# Substitutions in a nanobody designed against a DUF1637 protein

The target was a DUF1637 domain-containing protein from Bacillota, or possibly one domain of it.

Target sequence: MLGIVKNEIGPIFEGENYKVVKKSASKGDNIPVHNHPGEDIIFSLIKGNVMVHLNEREDYNLRQGDVLNFNGENTISIDFIEDSEIVIVLVKNK

Starting nanobody, the binder (numbered sequentially along the chain): QVQLQESGGGLVQPGGSLRLSCAASGTPLSRYLLGWYRQAPGKERELVASIAPDGRTHYAESVEGRFTISRDNVKNTLYLQMNSLKPEDTAMYYCRDIIFDSWGQGTQVTVSS

Computed backbone of the complex, before any changes:
Amino acid sequence: MLGIVKNEIGPIFEGENYKVVKKSASKGDNIPVHNHPGEDIIFSLIKGNVMVHLNEREDYNLRQGDVLNFNGENTISIDFIEDSEIVIVLVKNK
Amino acid sequence: QVQLQESGGGLVQPGGSLRLSCAASGTPLSRYLLGWYRQAPGKERELVASIAPDGRTHYAESVEGRFTISRDNVKNTLYLQMNSLKPEDTAMYYCRDIIFDSWGQGTQVTVSS
């Protein structure tokens, strides 16, 4: 088969230069401030509503269907405004 | 995917100290947002402390000043130093790769006289 379909929560794909993780979180949950050195981040909101904080200074309210791209050297934190599902793709810079 | 195994829990009197360890295999811990969580009887799991790849740490207000999260990248091990323990610190403690949702099996900490 040429393609693989996955929809599970957790790590779903890992290639040589990328990783894909699907996360589910409840209203009021938070992911603390962190970064992803050496990687570009593609953050897709599948369902729900989240507030993303980049470098603790830029705020992005994401709604269903929004995709956010940023350089992983920047810090990120996430507040889950509603029960949400997200897909994160981490791509090595080089 | 990283595999995580906690150790170091036990029974201790109030005011005592414990050091929890979380051994990792499969991948270097230095790349991940890592955390210690705890779950007291009848309560939800809560984040106690986290450490980011750049070394930035975060602590729950209830433990700040008493607990210290750290990691040893050579031993590929995450630690939680717990000082001035109180009965309300009694819980099952878990280490977690926060982004990729890998959890250890847990280690019990009981603080009682």
């Amino acid at each position: 088969m040429l393609g693989i379909v996955k929809n599970e929560i957790g790590p779903i794909f890992e290639g040589e230069n990328y990783k894909v993780v699907k996360k589910s979180a409840s209203k009021g949950d938070n992911i603390p401030v962190h970064n992803h050195p050496g990687e570009d981040i593609i953050f897709s909101l599948i369902k729900g509503n989240v507030m993303v904080h980049l470098n603790e200074r830029e705020d992005y309210n994401l709604r269903q269907g929004d995709v956010l791209n940023f350089n992983g050297e920047n810090t990120i934190s996430i507040d889950f405004i509603e029960d949400s599902e997200i897909v994160i793709v981490l791509v090595k810079n080089k | 995917q990283v595999q995580l195994q906690e150790s170091g829990g036990g029974l201790v009197q109030p005011g005592g100290s414990l050091r929890l360890s979380c051994a990792a295999s499969g991948t270097p811990l230095s790349r991940y947002l890592l955390g210690w969580y705890r779950q007291a009887p009848g309560k939800e799991r809560e984040l106690v402390a986290s450490i980011a790849p750049d070394g930035r740490t975060h602590y729950a207000e209830s433990v700040e000043g008493r607990f210290t999260i750290s990691r040893d990248n050579v031993k590929n091990t995450l630690y939680l130093q717990m000082n001035s323990l109180k009965p309300e610190d009694t819980a099952m403690y878990y280490c977690r790769d926060i982004i990729f949702d890998s959890w250890g099996q847990g280690t019990q900490v009981t603080v009682s006289s």

All structures here are computer models, and every statement about binding is a prediction drawn from them, not a measurement.

## 1. F100K

In the binder's CDR3 loop, Phe100 packed against the target's Pro11, Lys19, Val21 and Leu90. With F100K in place, the binder was predicted to bind far more loosely, so the starting design stayed. The variant could not be placed reliably on the target. Lysine probably suited this spot poorly, bringing a positive charge to a largely nonpolar patch beside the target's Lys19.

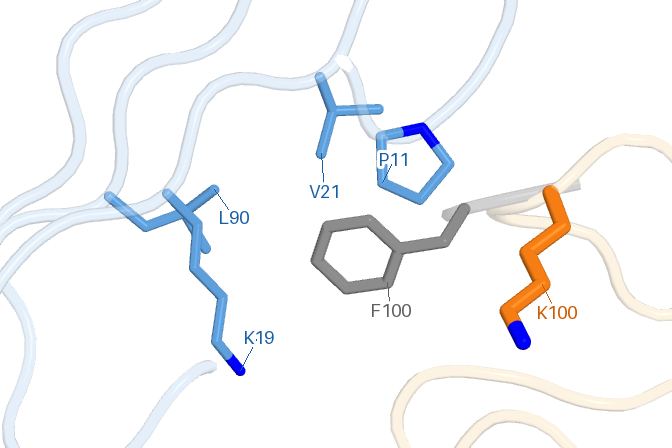
F100K, with the old side chain in gray, the new one in orange, and the target's Pro11, Lys19, Val21 and Leu90 in blue. These views use one predicted model apiece and draw its polar contacts as dashes; the text counts only contacts that most of the models share.

## 2. P53N

The binder's Pro53, in CDR2, only grazed the target's His34, Asn35 and Pro37. For P53N, predicted binding went sharply downward, and the substitution was dropped. No dependable pose emerged. Such light contacts hardly explain the loss, but proline restricts the backbone and may have held the loop in a useful shape.

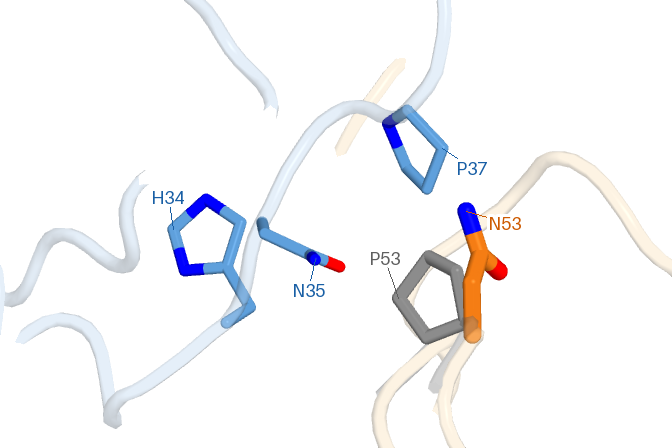
P53N, overlaid on the earlier design's pose, with the target's His34, Asn35 and Pro37.

## 3. L33Y, R56L and F100Q

The binder's Leu33 (CDR1) rested on the target's His34. Its Arg56 (CDR2) lay against the target's Val33 and formed a salt bridge with Glu56, while its Phe100 covered the patch around Val21. In silico, L33Y, R56L and F100Q together lowered affinity greatly and were set aside. The binder's position became uncertain. Added bulk, a lost charge pair and a polar amide on a nonpolar patch could each have contributed.

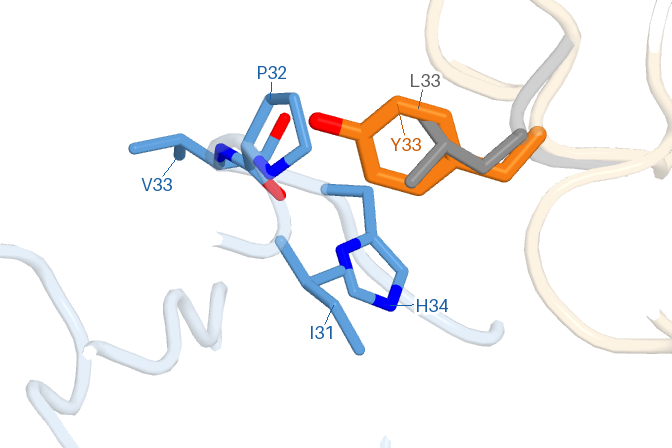
L33Y, overlaid on the earlier design's pose, with the target's Ile31, Pro32, Val33 and His34.

## 4. D54L

Asp54, in the binder's CDR2, brushed the target's Asn35 and Thr75. With D54L, predicted affinity worsened, and the starting design remained the best so far. The model gave no trustworthy pose. Aspartate often stabilizes turns and is comfortable in water, so leucine may have disturbed the loop without finding a surface to pack on.

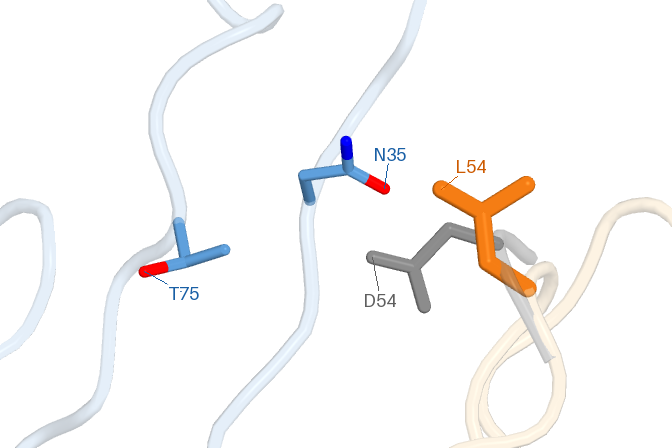
D54L with the target's Asn35 and Thr75.

## 5. L33P, I99A and S102Y

The binder's Leu33 leaned on the target's His34. In CDR3, Ile99 made a backbone hydrogen bond to the target's Lys23 and packed on its Ile31 and His34, whereas Ser102 had no lasting contact. Relative to the starting design, L33P, I99A and S102Y strengthened the predicted association, and this variant became the best design so far.

The pose shifted. The binder's Pro33 packed on the target's Pro32 and His34, Ala99 kept the backbone bond and the His34 contact, and Tyr102 reached the target's Pro11. Elsewhere, the binder's Tyr32 and Pro53 settled on the target's His36 and His34 respectively, and its Asp54 approached the similarly charged Glu56. The binder's Ala52 stopped packing on His34, and its Arg56 on Val33. The new ring-against-ring contacts plausibly helped, though this variant alone could not apportion the credit.

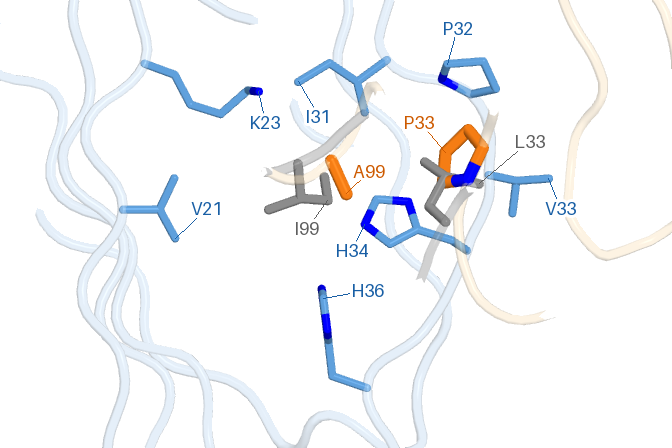
I99A and L33P with the target's Val21, Lys23, Ile31, Pro32, Val33, His34 and His36.

## 6. P33K, D54E and R96V

The binder's Pro33 sat on the target's Pro32 and His34. Its Asp54 and Arg96 (CDR3) each lay near a like charge, the target's Glu56 and Lys23 respectively. Once P33K, D54E and R96V were introduced, the binder was expected to bind much more loosely, and none was kept. There was no convincing pose. Any relief from removing the arginine was perhaps outweighed by exchanging a compact ring for a long, charged lysine.

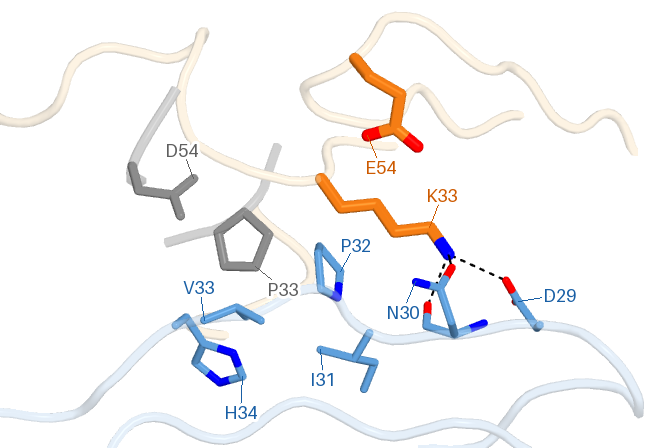
P33K and D54E with the target's Asp29, Asn30, Ile31, Pro32, Val33 and His34.

## 7. Y32H, S50I and A52R

The binder's Tyr32 (CDR1) packed on the target's His36. In CDR2, Ser50 skimmed the target's Pro32, and Ala52 its Pro32 and Val33. For Y32H, S50I and A52R, computed binding fell steeply, so the best design so far stood. The complex could not be modelled with confidence. Larger side chains at 50 and 52 may have crowded the interface, although the smaller, more polar ring at 32 could also have mattered.

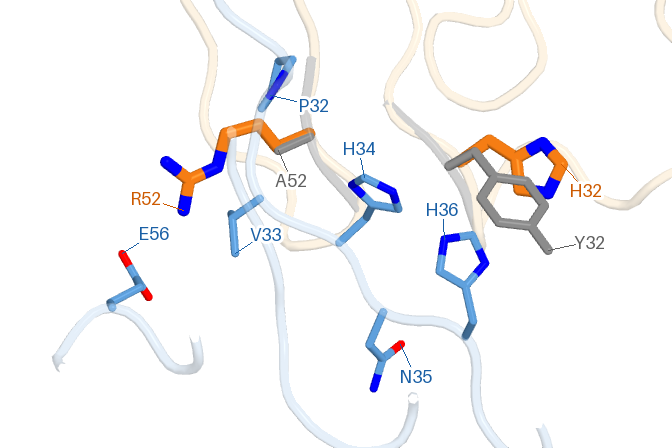
A52R and Y32H, overlaid on the earlier design's pose, with the target's Pro32, Val33, His34, Asn35, His36 and Glu56.

## 8. P33Y, D54F and R96I

Here the binder's Pro33, on the target's Pro32 and His34, was changed along with Asp54 and Arg96, which faced like charges on the target. In silico, P33Y, D54F and R96I reduced affinity severely and were discarded. Again no pose was reliable. Removing both possible repulsions was evidently not enough, perhaps because the bulky replacements did not fit or altered the loops.

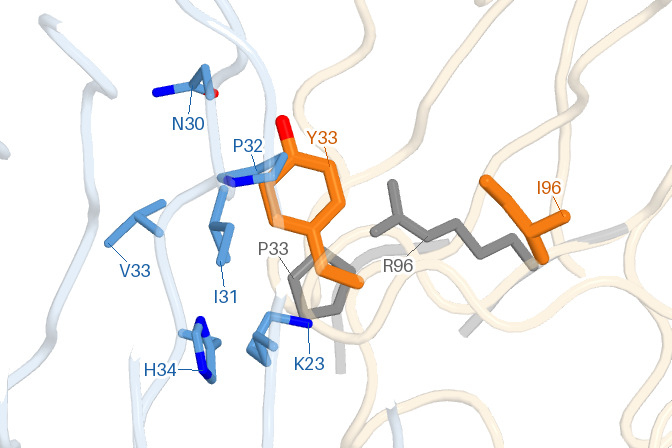
P33Y and R96I, overlaid on the earlier design's pose, with the target's Lys23, Asn30, Ile31, Pro32, Val33 and His34.

## 9. P53N

In the shifted pose, the binder's Pro53 packed on the target's His34. With P53N on this background, predicted affinity worsened greatly, and proline stayed. Asn53 still lay against His34, but the binder's Phe100 lost its packing on the target's His36. As in variant 2, this suggested that the proline's rigidity mattered more than its direct contact.

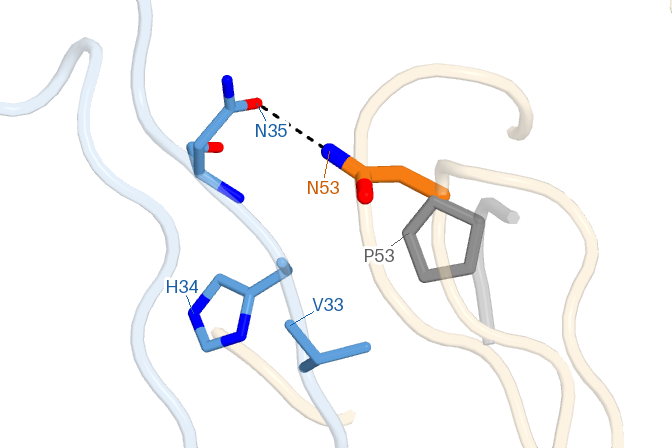
P53N with the target's Val33, His34 and Asn35.

## 10. A52Y, D101S and Y102F

The binder's Ala52 lightly met the target's Pro32 and Val33. Its Asp101 (CDR3) formed a salt bridge with the target's Lys23, and its Tyr102 packed on Pro11. Against the best design so far, A52Y, D101S and Y102F greatly weakened the predicted association and were not retained. The binder found no well-defined position. Losing the charge pair and enlarging residue 52 seemed likelier causes than removing a hydroxyl at 102, but they were not separated.

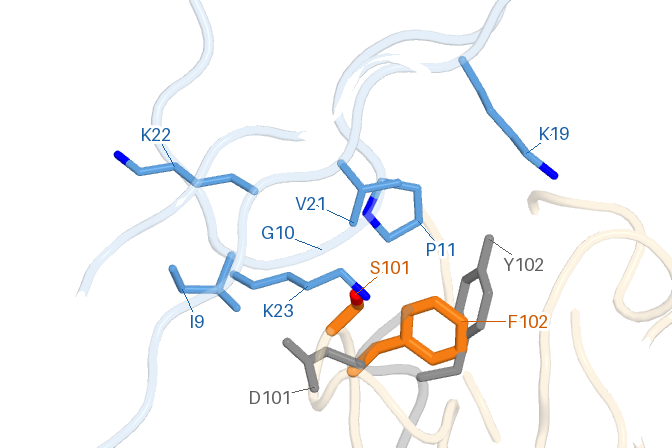
D101S and Y102F with the target's Ile9, Gly10, Pro11, Lys19, Val21, Lys22 and Lys23.

## 11. F100D

The binder's Phe100 now lay against the target's Lys19, Val21, His36 and Leu90. Carrying F100D, the binder was predicted to bind more loosely, so phenylalanine was kept. Asp100 formed a salt bridge with the target's Lys19 but gave up the ring's packing, and the binder's Tyr32 left His36. A complementary charge was apparently less damaging here than lysine had been, yet it could not replace a broad nonpolar contact.

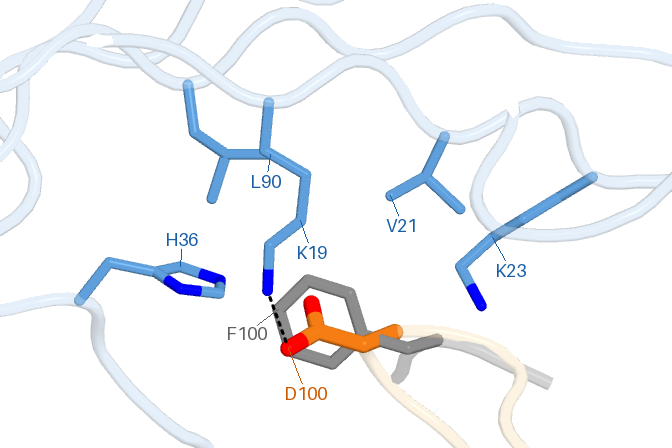
F100D with the target's Lys19, Val21, Lys23, His36 and Leu90.

## 12. P33L

P33L restored the starting residue where the binder's Pro33 packed on the target's Pro32 and His34. Predicted binding dropped sharply, and the reversal was rejected.

Leu33 packed only on His34. Contacts of the starting design returned: the binder's Leu47, Ala52 and Arg56 met the target's Pro32, His34 and Val33 respectively. Meanwhile the binder's Pro53 left His34, its Ile98 left Pro32, and its Asp54 moved away from Glu56. This variant isolated one substitution from variant 5 and suggested that Pro33 supported the shifted arrangement.

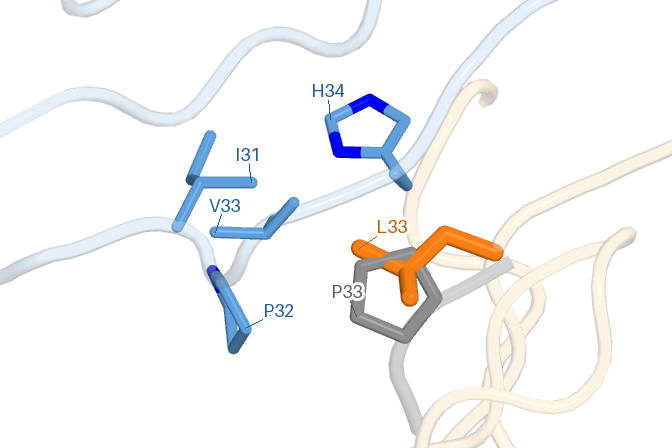
P33L with the target's Ile31, Pro32, Val33 and His34.

## 13. R31Y, A52V and F100L

The binder's Arg31 (CDR1) packed on the target's Pro37, its Ala52 grazed Pro32 and Val33, and its Phe100 spanned Lys19, Val21, His36 and Leu90. In silico, R31Y, A52V and F100L lowered affinity substantially, and none was carried forward. Tyr31 made only glancing contact with the target's His34 and Asn35, Val52 packed on its Pro32, and Leu100 retained just Leu90. Reduced packing at 31 and 100 probably outweighed the gain at 52.

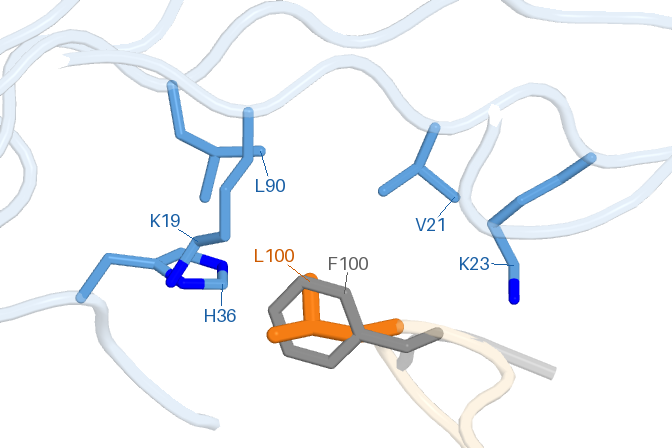
F100L with the target's Lys19, Val21, Lys23, His36 and Leu90.

## 14. L29I

Leu29, in the binder's CDR1, had no persistent contact with the target. With L29I, predicted affinity improved, and the variant became the best design so far. Ile29 made no steady contact either, but the binder's nearby Arg31 gained hydrogen bonds to the backbone and side chain of the target's Asn35. Isoleucine branches closer to the backbone and may have adjusted the loop, although the new bonds need not have caused the gain.

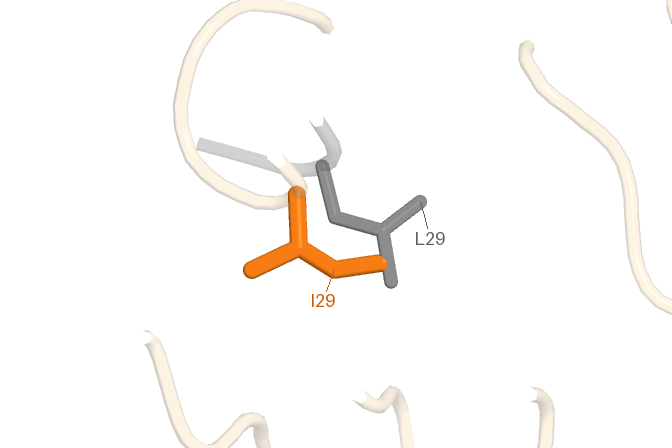
L29I, with no target residue near enough to be drawn.

## 15. I98M

In CDR3, the binder's Ile98 made a backbone hydrogen bond to the target's Lys23 and packed on its Ile31 and Pro32. Compared with the best design so far, I98M strengthened the predicted association and was carried forward. Met98 kept the same partners, while the binder's Tyr32 lost packing on the target's His34. The contacts did not explain the gain, though flexible methionine may have fitted this nonpolar surface more comfortably.

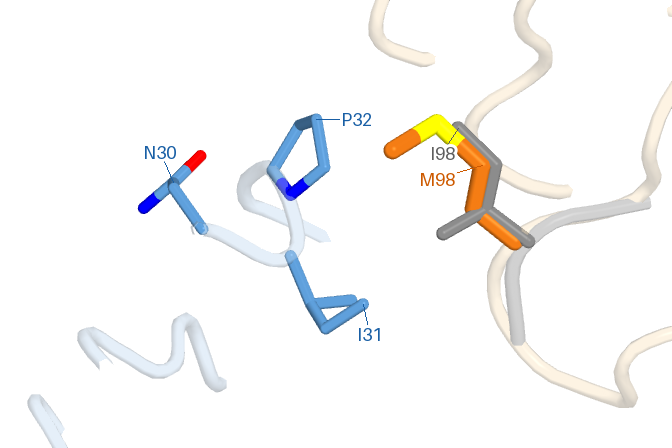
I98M with the target's Asn30, Ile31 and Pro32.

## 16. R31K

The binder's Arg31 hydrogen-bonded to the target's Asn35 and packed on its Pro37. With R31K, the binder was expected to bind about as before, and arginine was retained. Lys31 merely brushed the target's His34. The Asn35 bonds therefore seemed dispensable, a reason for caution in crediting them with the gain in variant 14.

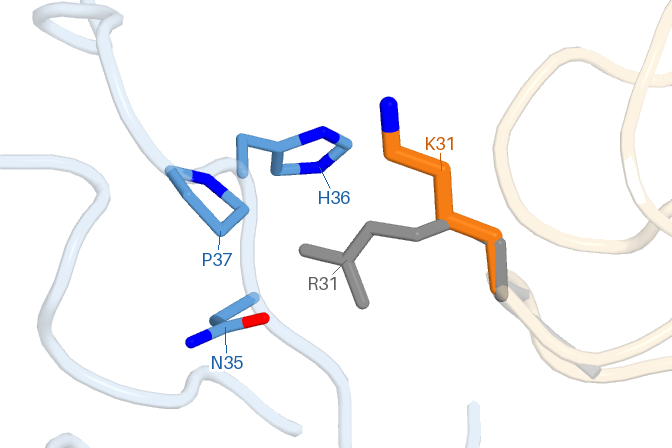
R31K with the target's Asn35, His36 and Pro37.

## 17. D54N

By this stage, the binder's Asp54 made only faint contact with the target's Val33. For D54N, computed binding declined steeply, so aspartate stayed. No credible pose was obtained, and the old contact did not explain why. Since asparagine is nearly the same size, the carboxylate itself may have mattered, perhaps within the binder's own loop.

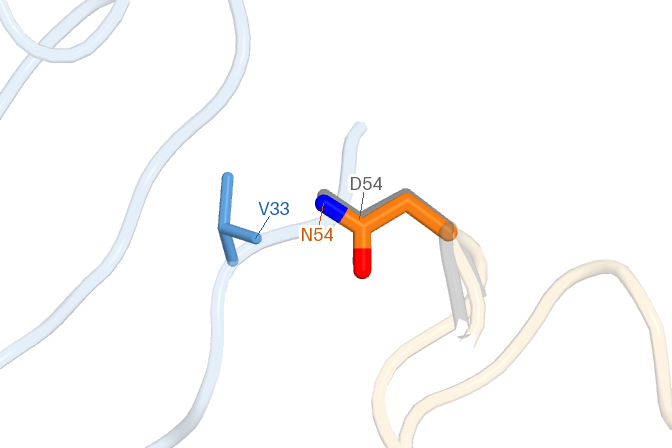
D54N, overlaid on the earlier design's pose, with the target's Val33.

## 18. D101G

The binder's Asp101 was paired with the target's Lys23 in a salt bridge. In silico, D101G lowered affinity greatly and was not adopted. Gly101 had no stable contact, the pose shifted, and the binder's Arg96 no longer lay near Lys23. The salt bridge probably anchored CDR3, and glycine may also have loosened the backbone.

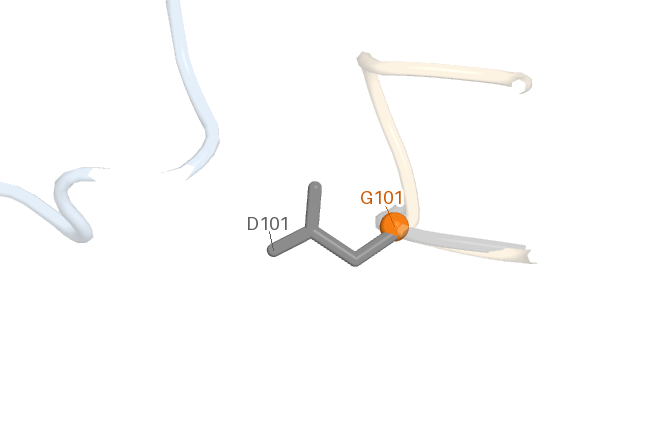
D101G, with the old binder overlaid on the new pose and no target residue near enough to be drawn.

## The final design

The best design overall was variant 15, carrying L29I, L33P, I98M, I99A and S102Y. It was predicted to bind far better than the starting design, with a confidently modelled interface.

Final sequence: QVQLQESGGGLVQPGGSLRLSCAASGTPISRYPLGWYRQAPGKERELVASIAPDGRTHYAESVEGRFTISRDNVKNTLYLQMNSLKPEDTAMYYCRDMAFDYWGQGTQVTVSS

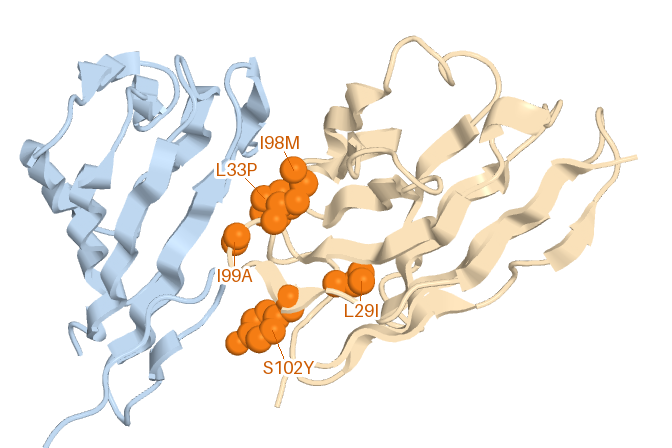
The whole final complex, with the target in pale blue, the binder in pale orange, and side chains that differ from the start as orange spheres.

## What the predictions favored

In CDR3, the predictions favored an aromatic ring at 100, covering the target's Val21, His36 and Leu90, and an aspartate at 101, paired with its Lys23. The binder's residues 98 and 99 made backbone hydrogen bonds to that same lysine. Methionine was preferred to isoleucine at 98, against the target's Ile31 and Pro32. The binder's Ala99 and Tyr102, the latter on the target's Pro11, were carried along without being tested alone.

Along the target's loop from Pro32 to Pro37, the models favored prolines at binder positions 33 and 53, both against His34. The binder's Tyr32 packed on His36, and its Arg56 paired with the target's Glu56, though neither was changed alone. Binder position 31 accepted arginine or lysine, while Ile29 and Asp54 were preferred despite little or no direct contact.

The predictions argued against placing a charge at 100, replacing either proline, or removing the aspartate at 54 or 101. Larger residues at 52 and nonpolar ones at 96 also fared poorly, but only in combination with other substitutions, so those warnings were less certain.